# A helical minibinder against a CBS domain-containing protein

A glutamate projects from a helix in the middle of this binding site, with hydrophobic residues to one side and an arginine-bearing loop nearby. It belongs to the target, a CBS domain-containing protein from Alphaproteobacteria. All structures and binding effects described here were computed, not observed.

Target sequence: MNIAQIIAHRDAGVVTCRADHSVAEAVALLRAHQIGAMPVVDETGAVQGIFSERDVIRCLDELGADALSAPVSDAMTSPPVTASPQMSEPEALGLMTMRRIRHLPVVENGRMIDFVSIGDLVKAHIDQIEQEASEMRNYIRSA

Starting binder: QDLLSLEEELQEIRQEILDAIYEFIQNNGNPTPEEVRRFVREVYEQFLDELDELLEELFEALERRFRRRRRRRR

This is the structural model for those sequences.
């Protein structure tokens, strides 16, 4: 299974922010959408970085109260590790595990087409195992 | 603890962290450096240490899953 197959049935509309938004504005956006991270994109759709709750805490630790008015570009994780739609699910999970990362922007032709979390890949992995187990049970019963 | 329950716990803790940050911003229009340091320390003690432990547990579980598959192919 590859990333293209995993994302094929997902709703459009990845929540994003811009590098010049304030950290406070970006936090409000994450909270409003009940997500832990979002990609930072430019006007062309190119991914500039990833912004998460961990970046906010790090920025507060480093800059104090000035962090809240700082631009997202000062707080975000950059450059992002990205994936292609053709990357396999095991490769993506391996990459995330090796780099200790929780999110992968999916990039095609220089533009972000989706944003997958480790949870998305874990769920896809478990669903595939469960489907294989169900197919084996059905085969045994019909034999 | 299975992988789905780990992921659910991670998402819950991440939301709690975001809620705490948002409330800090709303309740402290111009916090002192000491107030910020206290908040950061409290978030680490209350949430981030547990989040980091769950993440490591998740990564270790995934690594064991994929390492066993690679060994069988060798």
């Amino acid at each position: 299974m590859n990333i293209a197959q995993i994302i094929a049935h997902r709703d459009a509309g990845v929540v994003t922010c811009r590098a010049d938004h304030s950290v406070a504005e970006a936090v409000a956006l994450l909270r409003a959408h009940q997500i832990g991270a979002m990609p930072v994109v430019d006007e062309t759709g190119a991914v500039q970085g990833i912004f998460s709750e961990r970046d906010v805490i790090r920025c507060l630790d480093e800059l104090g109260a000035d962090a809240l008015s700082a631009p997202v570009s000062d707080a975000m994780t950059s450059p992002p590790v990205t994936a292609s739609p053709q990357m396999s699910e095991p490769e993506a999970l391996g990459l995330m595990t090796m780099r200790r990362i929780r999110h992968l922007p999916v990039v095609e032709n220089g533009r972000m087409i989706d944003f997958v979390s480790i949870g998305d890949l874990v769920k896809a992995h478990i669903d595939q195992i469960e489907q294989e187990a169900s197919e084996m049970r059905n085969y045994i019963r019909s034999a | 603890q299975d992988l789905l329950s780990l992921e659910e716990e991670l998402q819950e803790i991440r939301q709690e962290i975001l809620d705490a940050i948002y409330e800090f911003i709303q309740n402290n229009g111009n916090p002192t450096p000491e107030e910020v340091r206290r908040f950061v320390r409290e978030v680490y003690e209350q949430f981030l240490d547990e989040l980091d432990e769950l993440l490591e547990e998740l990564f270790e579980a995934l690594e064991r899953r994929f390492r066993r598959r690679r060994r069988r192919r060798r």

The 74-residue binder laid two helices across the site. On helix 1, R14 paired with that glutamate, target E53, while I21, Y22 and I25 covered the patch around target V27. Helix 2 ran from target L60 and I57 to the surface around T97 and I118. Each candidate was built on the working design, the best sequence up to that point, and compared with it.

## R14Q+L48E

Once R14Q+L48E was made, the predicted interaction with the target was strengthened. On helix 1, R14 had formed a salt bridge with target E53 but also lay near the positive charge of target R102. Neutral Q14 hydrogen-bonded to E53, plausibly keeping a polar partner without the repulsion. On helix 2, L48 had only grazed the target and E48 made no steady contact. Their effects were not separated, and both mutations entered the working design.

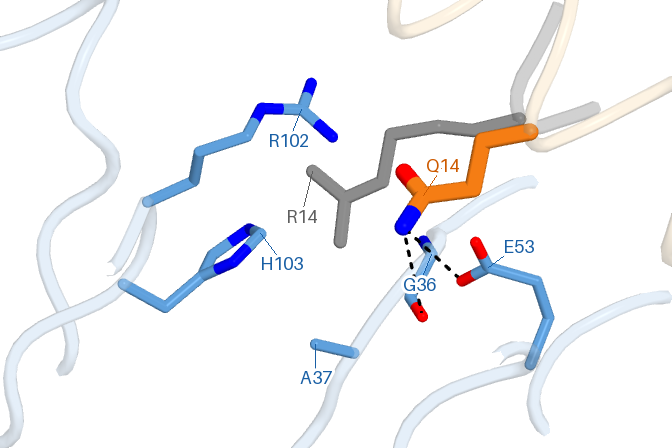
R14Q near target G36, E53 and R102, with the old side chain gray, the new one orange and target residues blue. These views use one predicted model apiece and draw its polar contacts as dashes; some don't hold up in repeat predictions, and the text doesn't count them.

## E56Y+F59L

When E56Y+F59L was introduced, predicted binding declined. Both positions lay on helix 2. Y56 gave up the salt bridge from E56 to target R100 and found no steady replacement. F59 had packed against target T97, R100 and I118, whereas L59 traded R100 for L93 and M96. Losing both links to R100 may have been the cost. The pair was dropped.

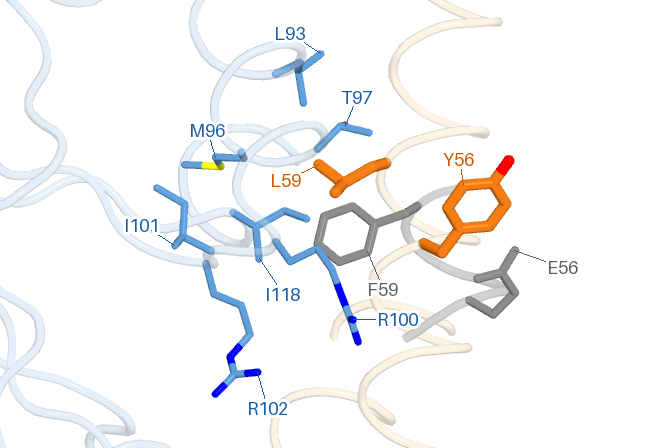
F59L and E56Y beside target L93, M96, T97, R100 and I118.

## I21Y+F66S

The I21Y+F66S change sharply decreased the binder's predicted affinity, and the complex could not be modelled reliably. I21 had nestled against target V27, V56 and I57, where tyrosine was probably too bulky. Late in helix 2, serine removed the ring that had touched target P90. Either could have contributed, and neither was kept.

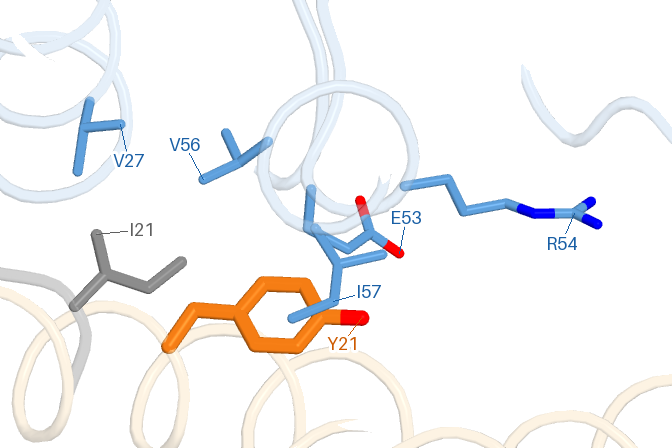
I21Y among target V27, E53, V56 and I57.

## V36Y+L58F

As a variant of the working design, V36Y+L58F was predicted to be a far weaker binder, with no dependable placement on the target. On helix 2, V36 had fitted against target L60, G64 and A65, and L58 against I118. Glycine and alanine let a partner approach closely, so an aromatic ring at 36 may have lacked room, though F58 could also have interfered. Both were discarded.

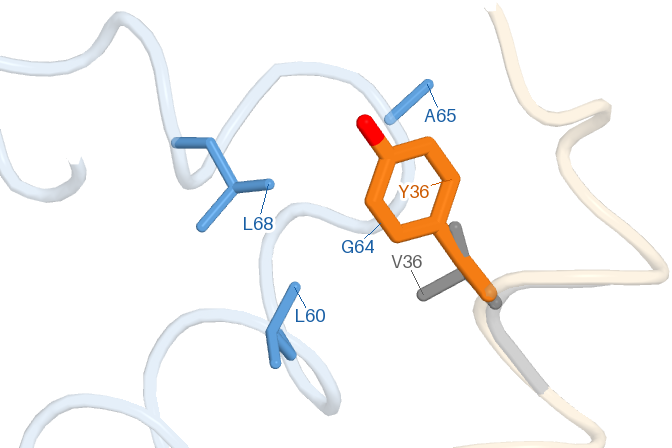
V36Y facing target L60, G64, A65 and L68.

## L10F+D19E

The computed affinity of L10F+D19E came out about even with that of the working design. On helix 1, F10 rested on target R102 as leucine had. E19 preserved the salt bridge to target R31 and added some packing, suggesting that either acid could reach this flexible partner. The working design stayed as it was.

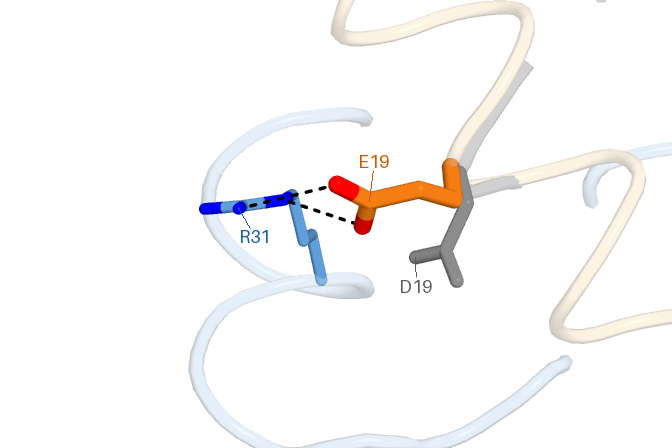
D19E next to target R31.

## I21M+L58M

With I21M+L58M in place, the modelled interaction was undermined. M21 still touched target V56 and I57 but exchanged V27 for E53, while M58 stayed on target I118. A flexible, unbranched chain may have filled the hollow at V27 less well than isoleucine, although its effect was not isolated. Neither methionine was retained.

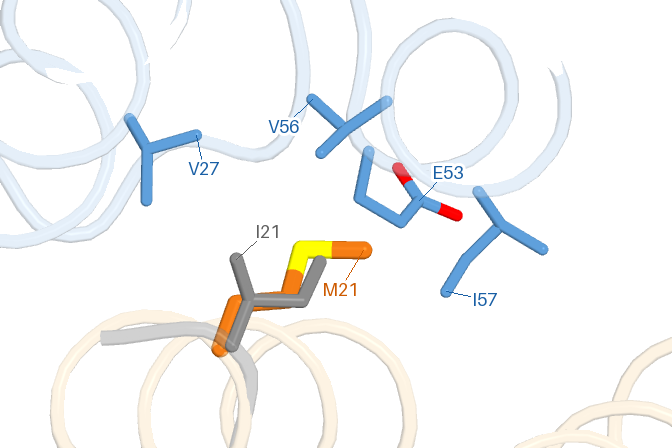
I21M with target V27, E53, V56 and I57.

## Q14R+Q15P

Introducing Q14R+Q15P made predicted binding fall steeply and left no trustworthy model of the complex. Q14 had hydrogen-bonded to target E53, and Q15 had packed on target Q34 and bonded to the backbone of I35. Arginine at 14 had been compatible with a bound model in the starting binder, so suspicion fell mainly on proline, which breaks helical hydrogen bonding. Both glutamines stayed.

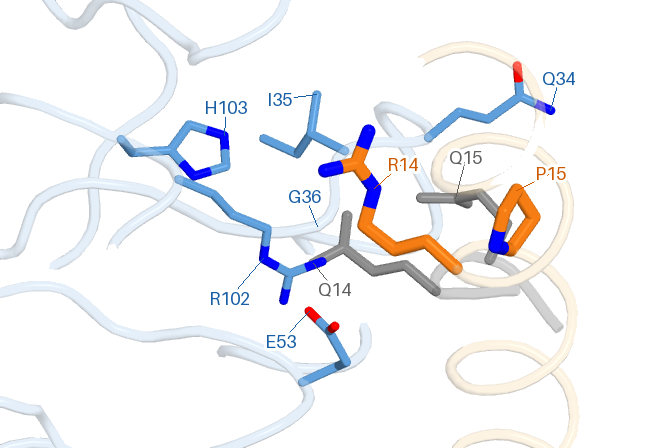
Q14R and Q15P near target Q34, I35, G36, E53 and R102.

## D19W+I25F

Within the binder, D19W+I25F lowered the expected affinity. W19 lay against target R31 but could not replace the aspartate's salt bridge. Further along helix 1, F25 kept target V27 and L68 but lost the contact I25 had made with A24. Lost charge pairing, a poorer fit or both could explain the result, and the candidate was set aside.

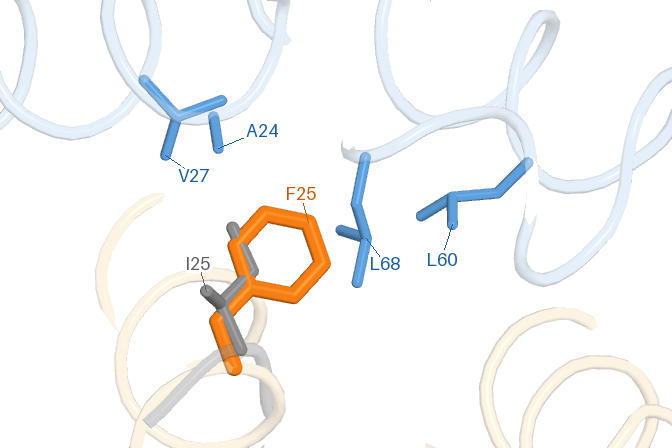
I25F beside target A24, V27, L60 and L68.

## V40W+E63L

V40W+E63L was predicted to bind far more weakly than the working design, and its position on the target was uncertain. On helix 2, V40 had sat against target L60 and D61, while E63 had only brushed T97. Crowding by the large tryptophan seemed the likelier cause, but it was not tested alone. Neither mutation was carried forward.

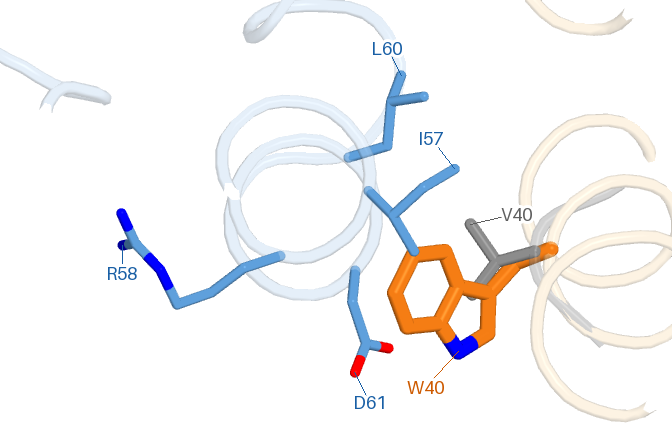
V40W, laid onto the earlier design's pose, with target I57, R58, L60 and D61.

## E7D+F59E

Set against the working design, E7D+F59E came out behind in predicted affinity. On helix 1, the shorter D7 lost the salt bridge to target R102 and only skimmed I118 and G119. E59 kept target T97 but gave up R100 and I118. A charged side chain was probably a poor substitute for a ring on this partly hydrophobic surface. The pair was rejected.

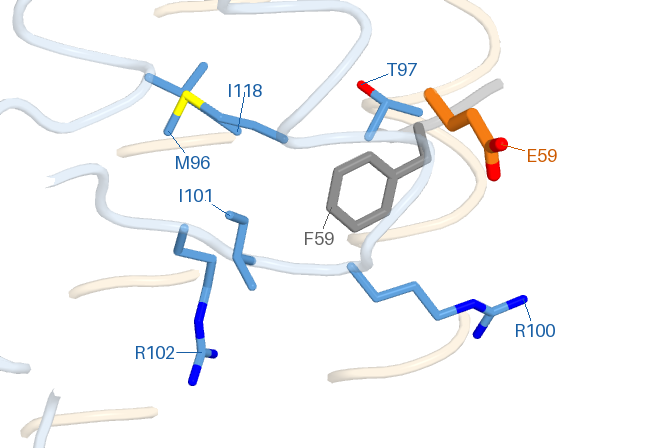
F59E facing target T97, R100, R102 and I118.

## Y22P+R65F

Once Y22P+R65F was made, the computed interaction was severely weakened. Y22 had covered target A28 and R31, whereas P22 reached only R31 and probably distorted helix 1. On helix 2, F65 packed against target H125 and I129, which arginine had hardly touched. Any benefit there did not offset the overall loss, and neither mutation was kept.

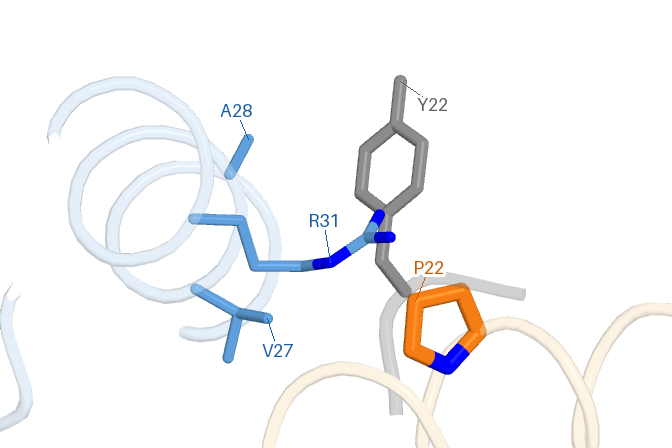
Y22P beside target V27, A28 and R31.

## Y22Q+F39M

When Y22Q+F39M was introduced, predicted binding dropped heavily. Q22 also retained target R31 and lost A28. On helix 2, M39 barely reached target L60, where F39 had packed. Glutamine suits a helix, so this second loss involving position 22 suggested that the ring itself mattered, although each substitution had a companion. Y22 and F39 remained.

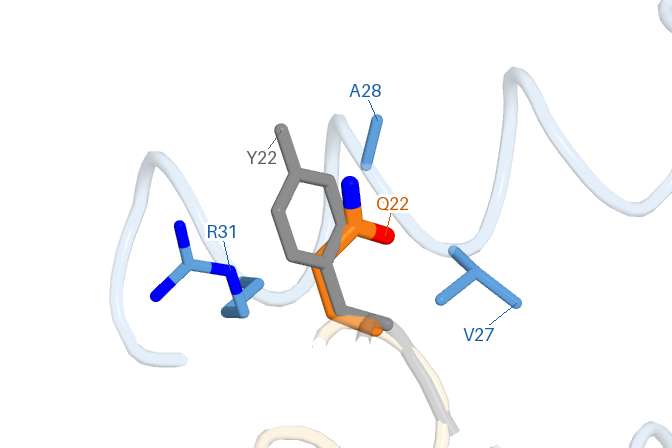
Y22Q with target V27, A28 and R31.

## E7D+F59W

The E7D+F59W change increased the binder's predicted affinity. W59 held the phenylalanine's contacts with target T97, R100 and I118 and extended to I101 and R102. Its broad ring could plausibly lie against both hydrophobic and arginine side chains. D7 again lost its salt bridge, as did binder E56. Since E7D had also accompanied F59E, the residue at 59 accounted for the difference between those candidates. Both mutations joined the working design.

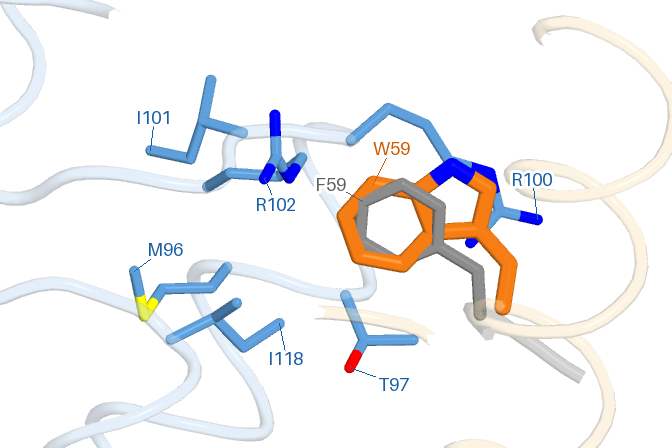
F59W among target T97, R100, I101, R102 and I118.

## Q1T+F66M

As a variant of the working design, Q1T+F66M was an about equally effective binder in the model. At the N-terminus, T1 packed on target I126, which glutamine had only grazed. M66 moved to target G94 and T97 from the phenylalanine's place on L93 and H125, and binder L62 lost target I118. The gains and losses may have balanced, and the pair was not adopted.

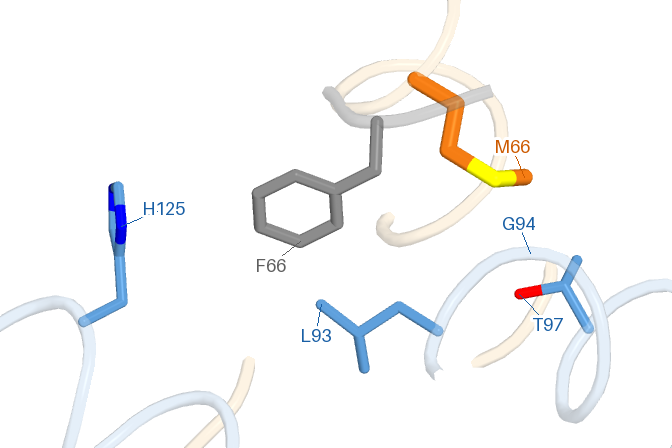
F66M near target L93, G94, T97 and H125.

## E8R+L18I

The predicted affinity of E8R+L18I came out ahead of the working design's. On helix 1, I18 kept the leucine's contacts with target L30 and E53 and added R31 and G36, suggesting that branching nearer the backbone fitted this spot better. Neither residue at 8 touched the target steadily, though an indirect effect of the charge reversal remained possible. Both were carried forward.

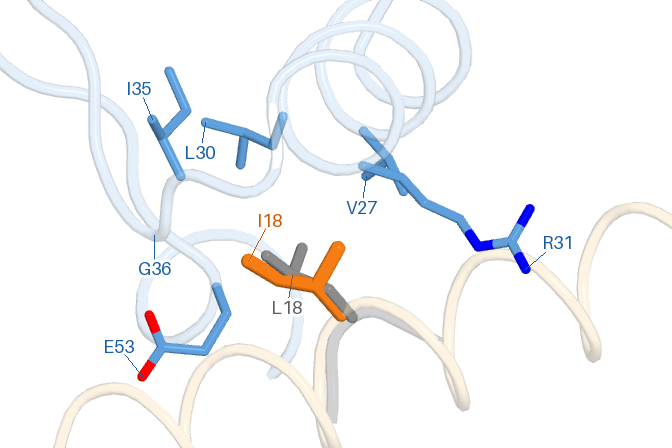
L18I among target L30, R31, G36 and E53.

## Q15N+L55E

After Q15N+L55E was made, the predicted interaction was essentially preserved. The shorter N15 only brushed target Q34, where glutamine had packed. On helix 2, E55 formed a salt bridge with target R54, and binder Q14 gained a hydrogen bond to target R102. These polar gains may just have covered the lost packing. The working design was unchanged.

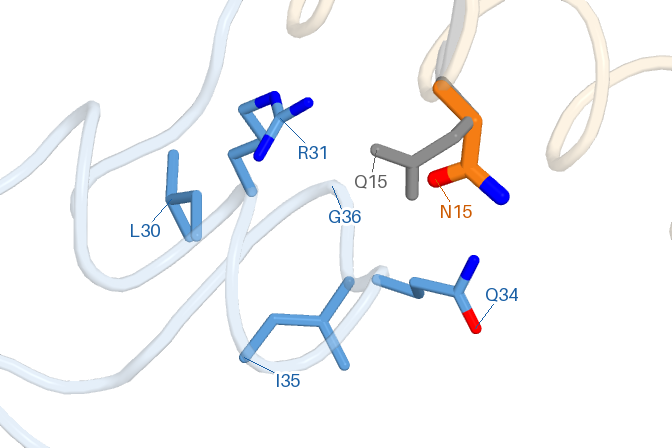
Q15N beside target Q34, I35 and G36.

## Q11D+R71F

With Q11D+R71F introduced, computed binding held about steady. On helix 1, D11 made a salt bridge to target R102 where glutamine had no lasting contact. Position 71, in the tail, stayed clear of the target. Exposed charge pairs compete with water, which may be why the new one brought no evident gain. Neither mutation was taken up.

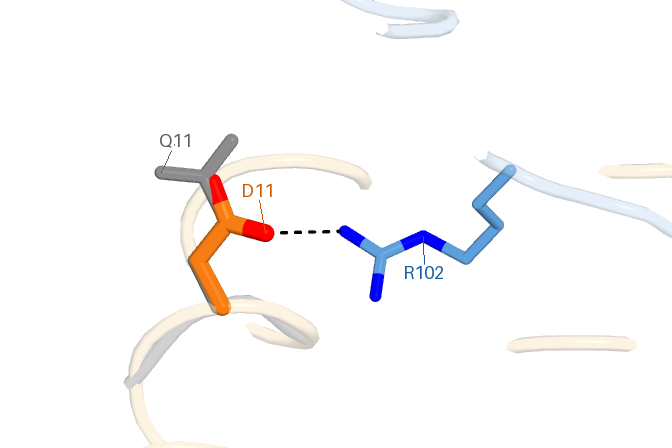
Q11D next to target R102.

## V43P+L62I

The V43P+L62I change greatly reduced the expected affinity. P43 lost the valine's contact with target I57, and binder F39 and V40 came away from target L60 and D61, respectively, consistent with proline disturbing helix 2. I62 kept target I118 and exchanged T97 for L93 and V122, but its own effect could not be judged. Both were discarded.

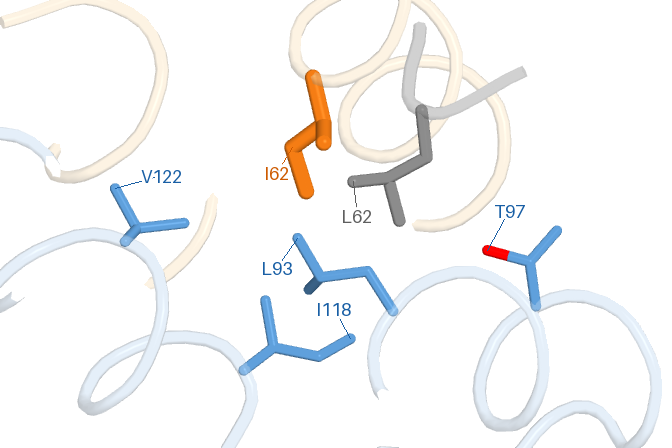
L62I with target L93, T97, I118 and V122.

## I21V+R67L

I21V+R67L was predicted to bind about as well as the working design. V21 kept target V27 and V56 but no longer reached I57, and binder P31 lost target A65. Just past helix 2, L67 gained packing on target G94, T97 and M98, possibly compensating. The pair was not kept.

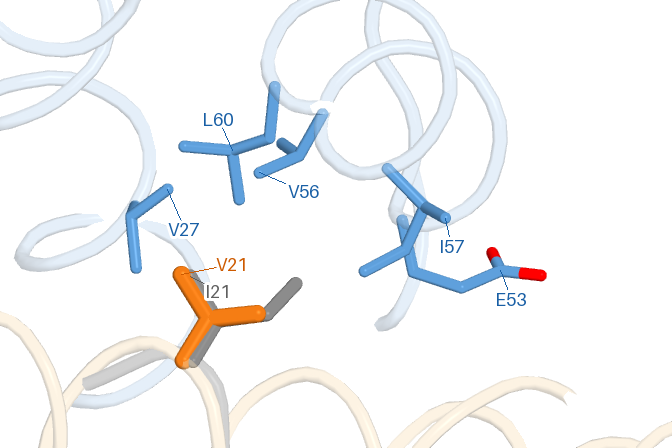
I21V among target V27, V56 and I57.

## The resulting design

The best design carried E7D+E8R+R14Q+L18I+L48E+F59W. It was predicted to bind far better than the starting binder, with a confidently modelled interface.

Final binder: QDLLSLDRELQEIQQEIIDAIYEFIQNNGNPTPEEVRRFVREVYEQFEDELDELLEELWEALERRFRRRRRRRR

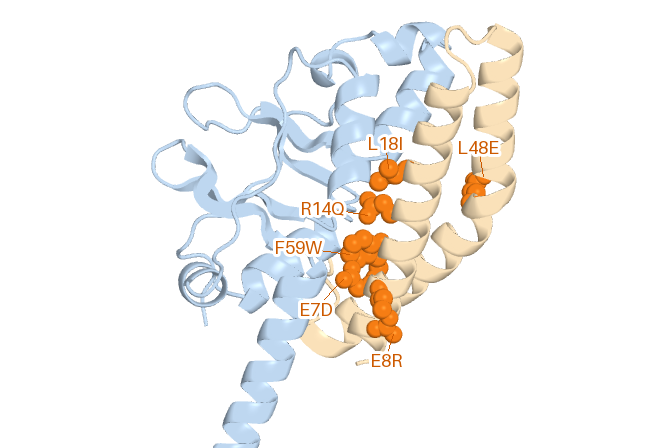
The whole final complex, with the target pale blue, the binder pale orange and side chains that differ from the start as orange spheres.

## What the predictions favor

Because mutations came in pairs, these preferences are inferences. Near target E53 and R102, the predictions favored a neutral hydrogen-bonding residue at binder position 14, with isoleucine at 18. The target surface from A24 to L68 suited compact, branched residues at binder 21, 25, 36, 40 and 43, with aromatic rings at 22 and 39 and an acid at 19 facing target R31. The surface formed by target T97, R100, I101, R102 and I118 suited a broad aromatic at 59, with tryptophan the best tried. Hydrophobic residues at binder 3, 4, 62 and 66 completed the interface.

The predictions argued against prolines within either helix, large rings at the compact positions, and smaller or charged replacements for the rings at 22, 39 and 59. New salt bridges from positions 11 and 55 brought no clear predicted advantage.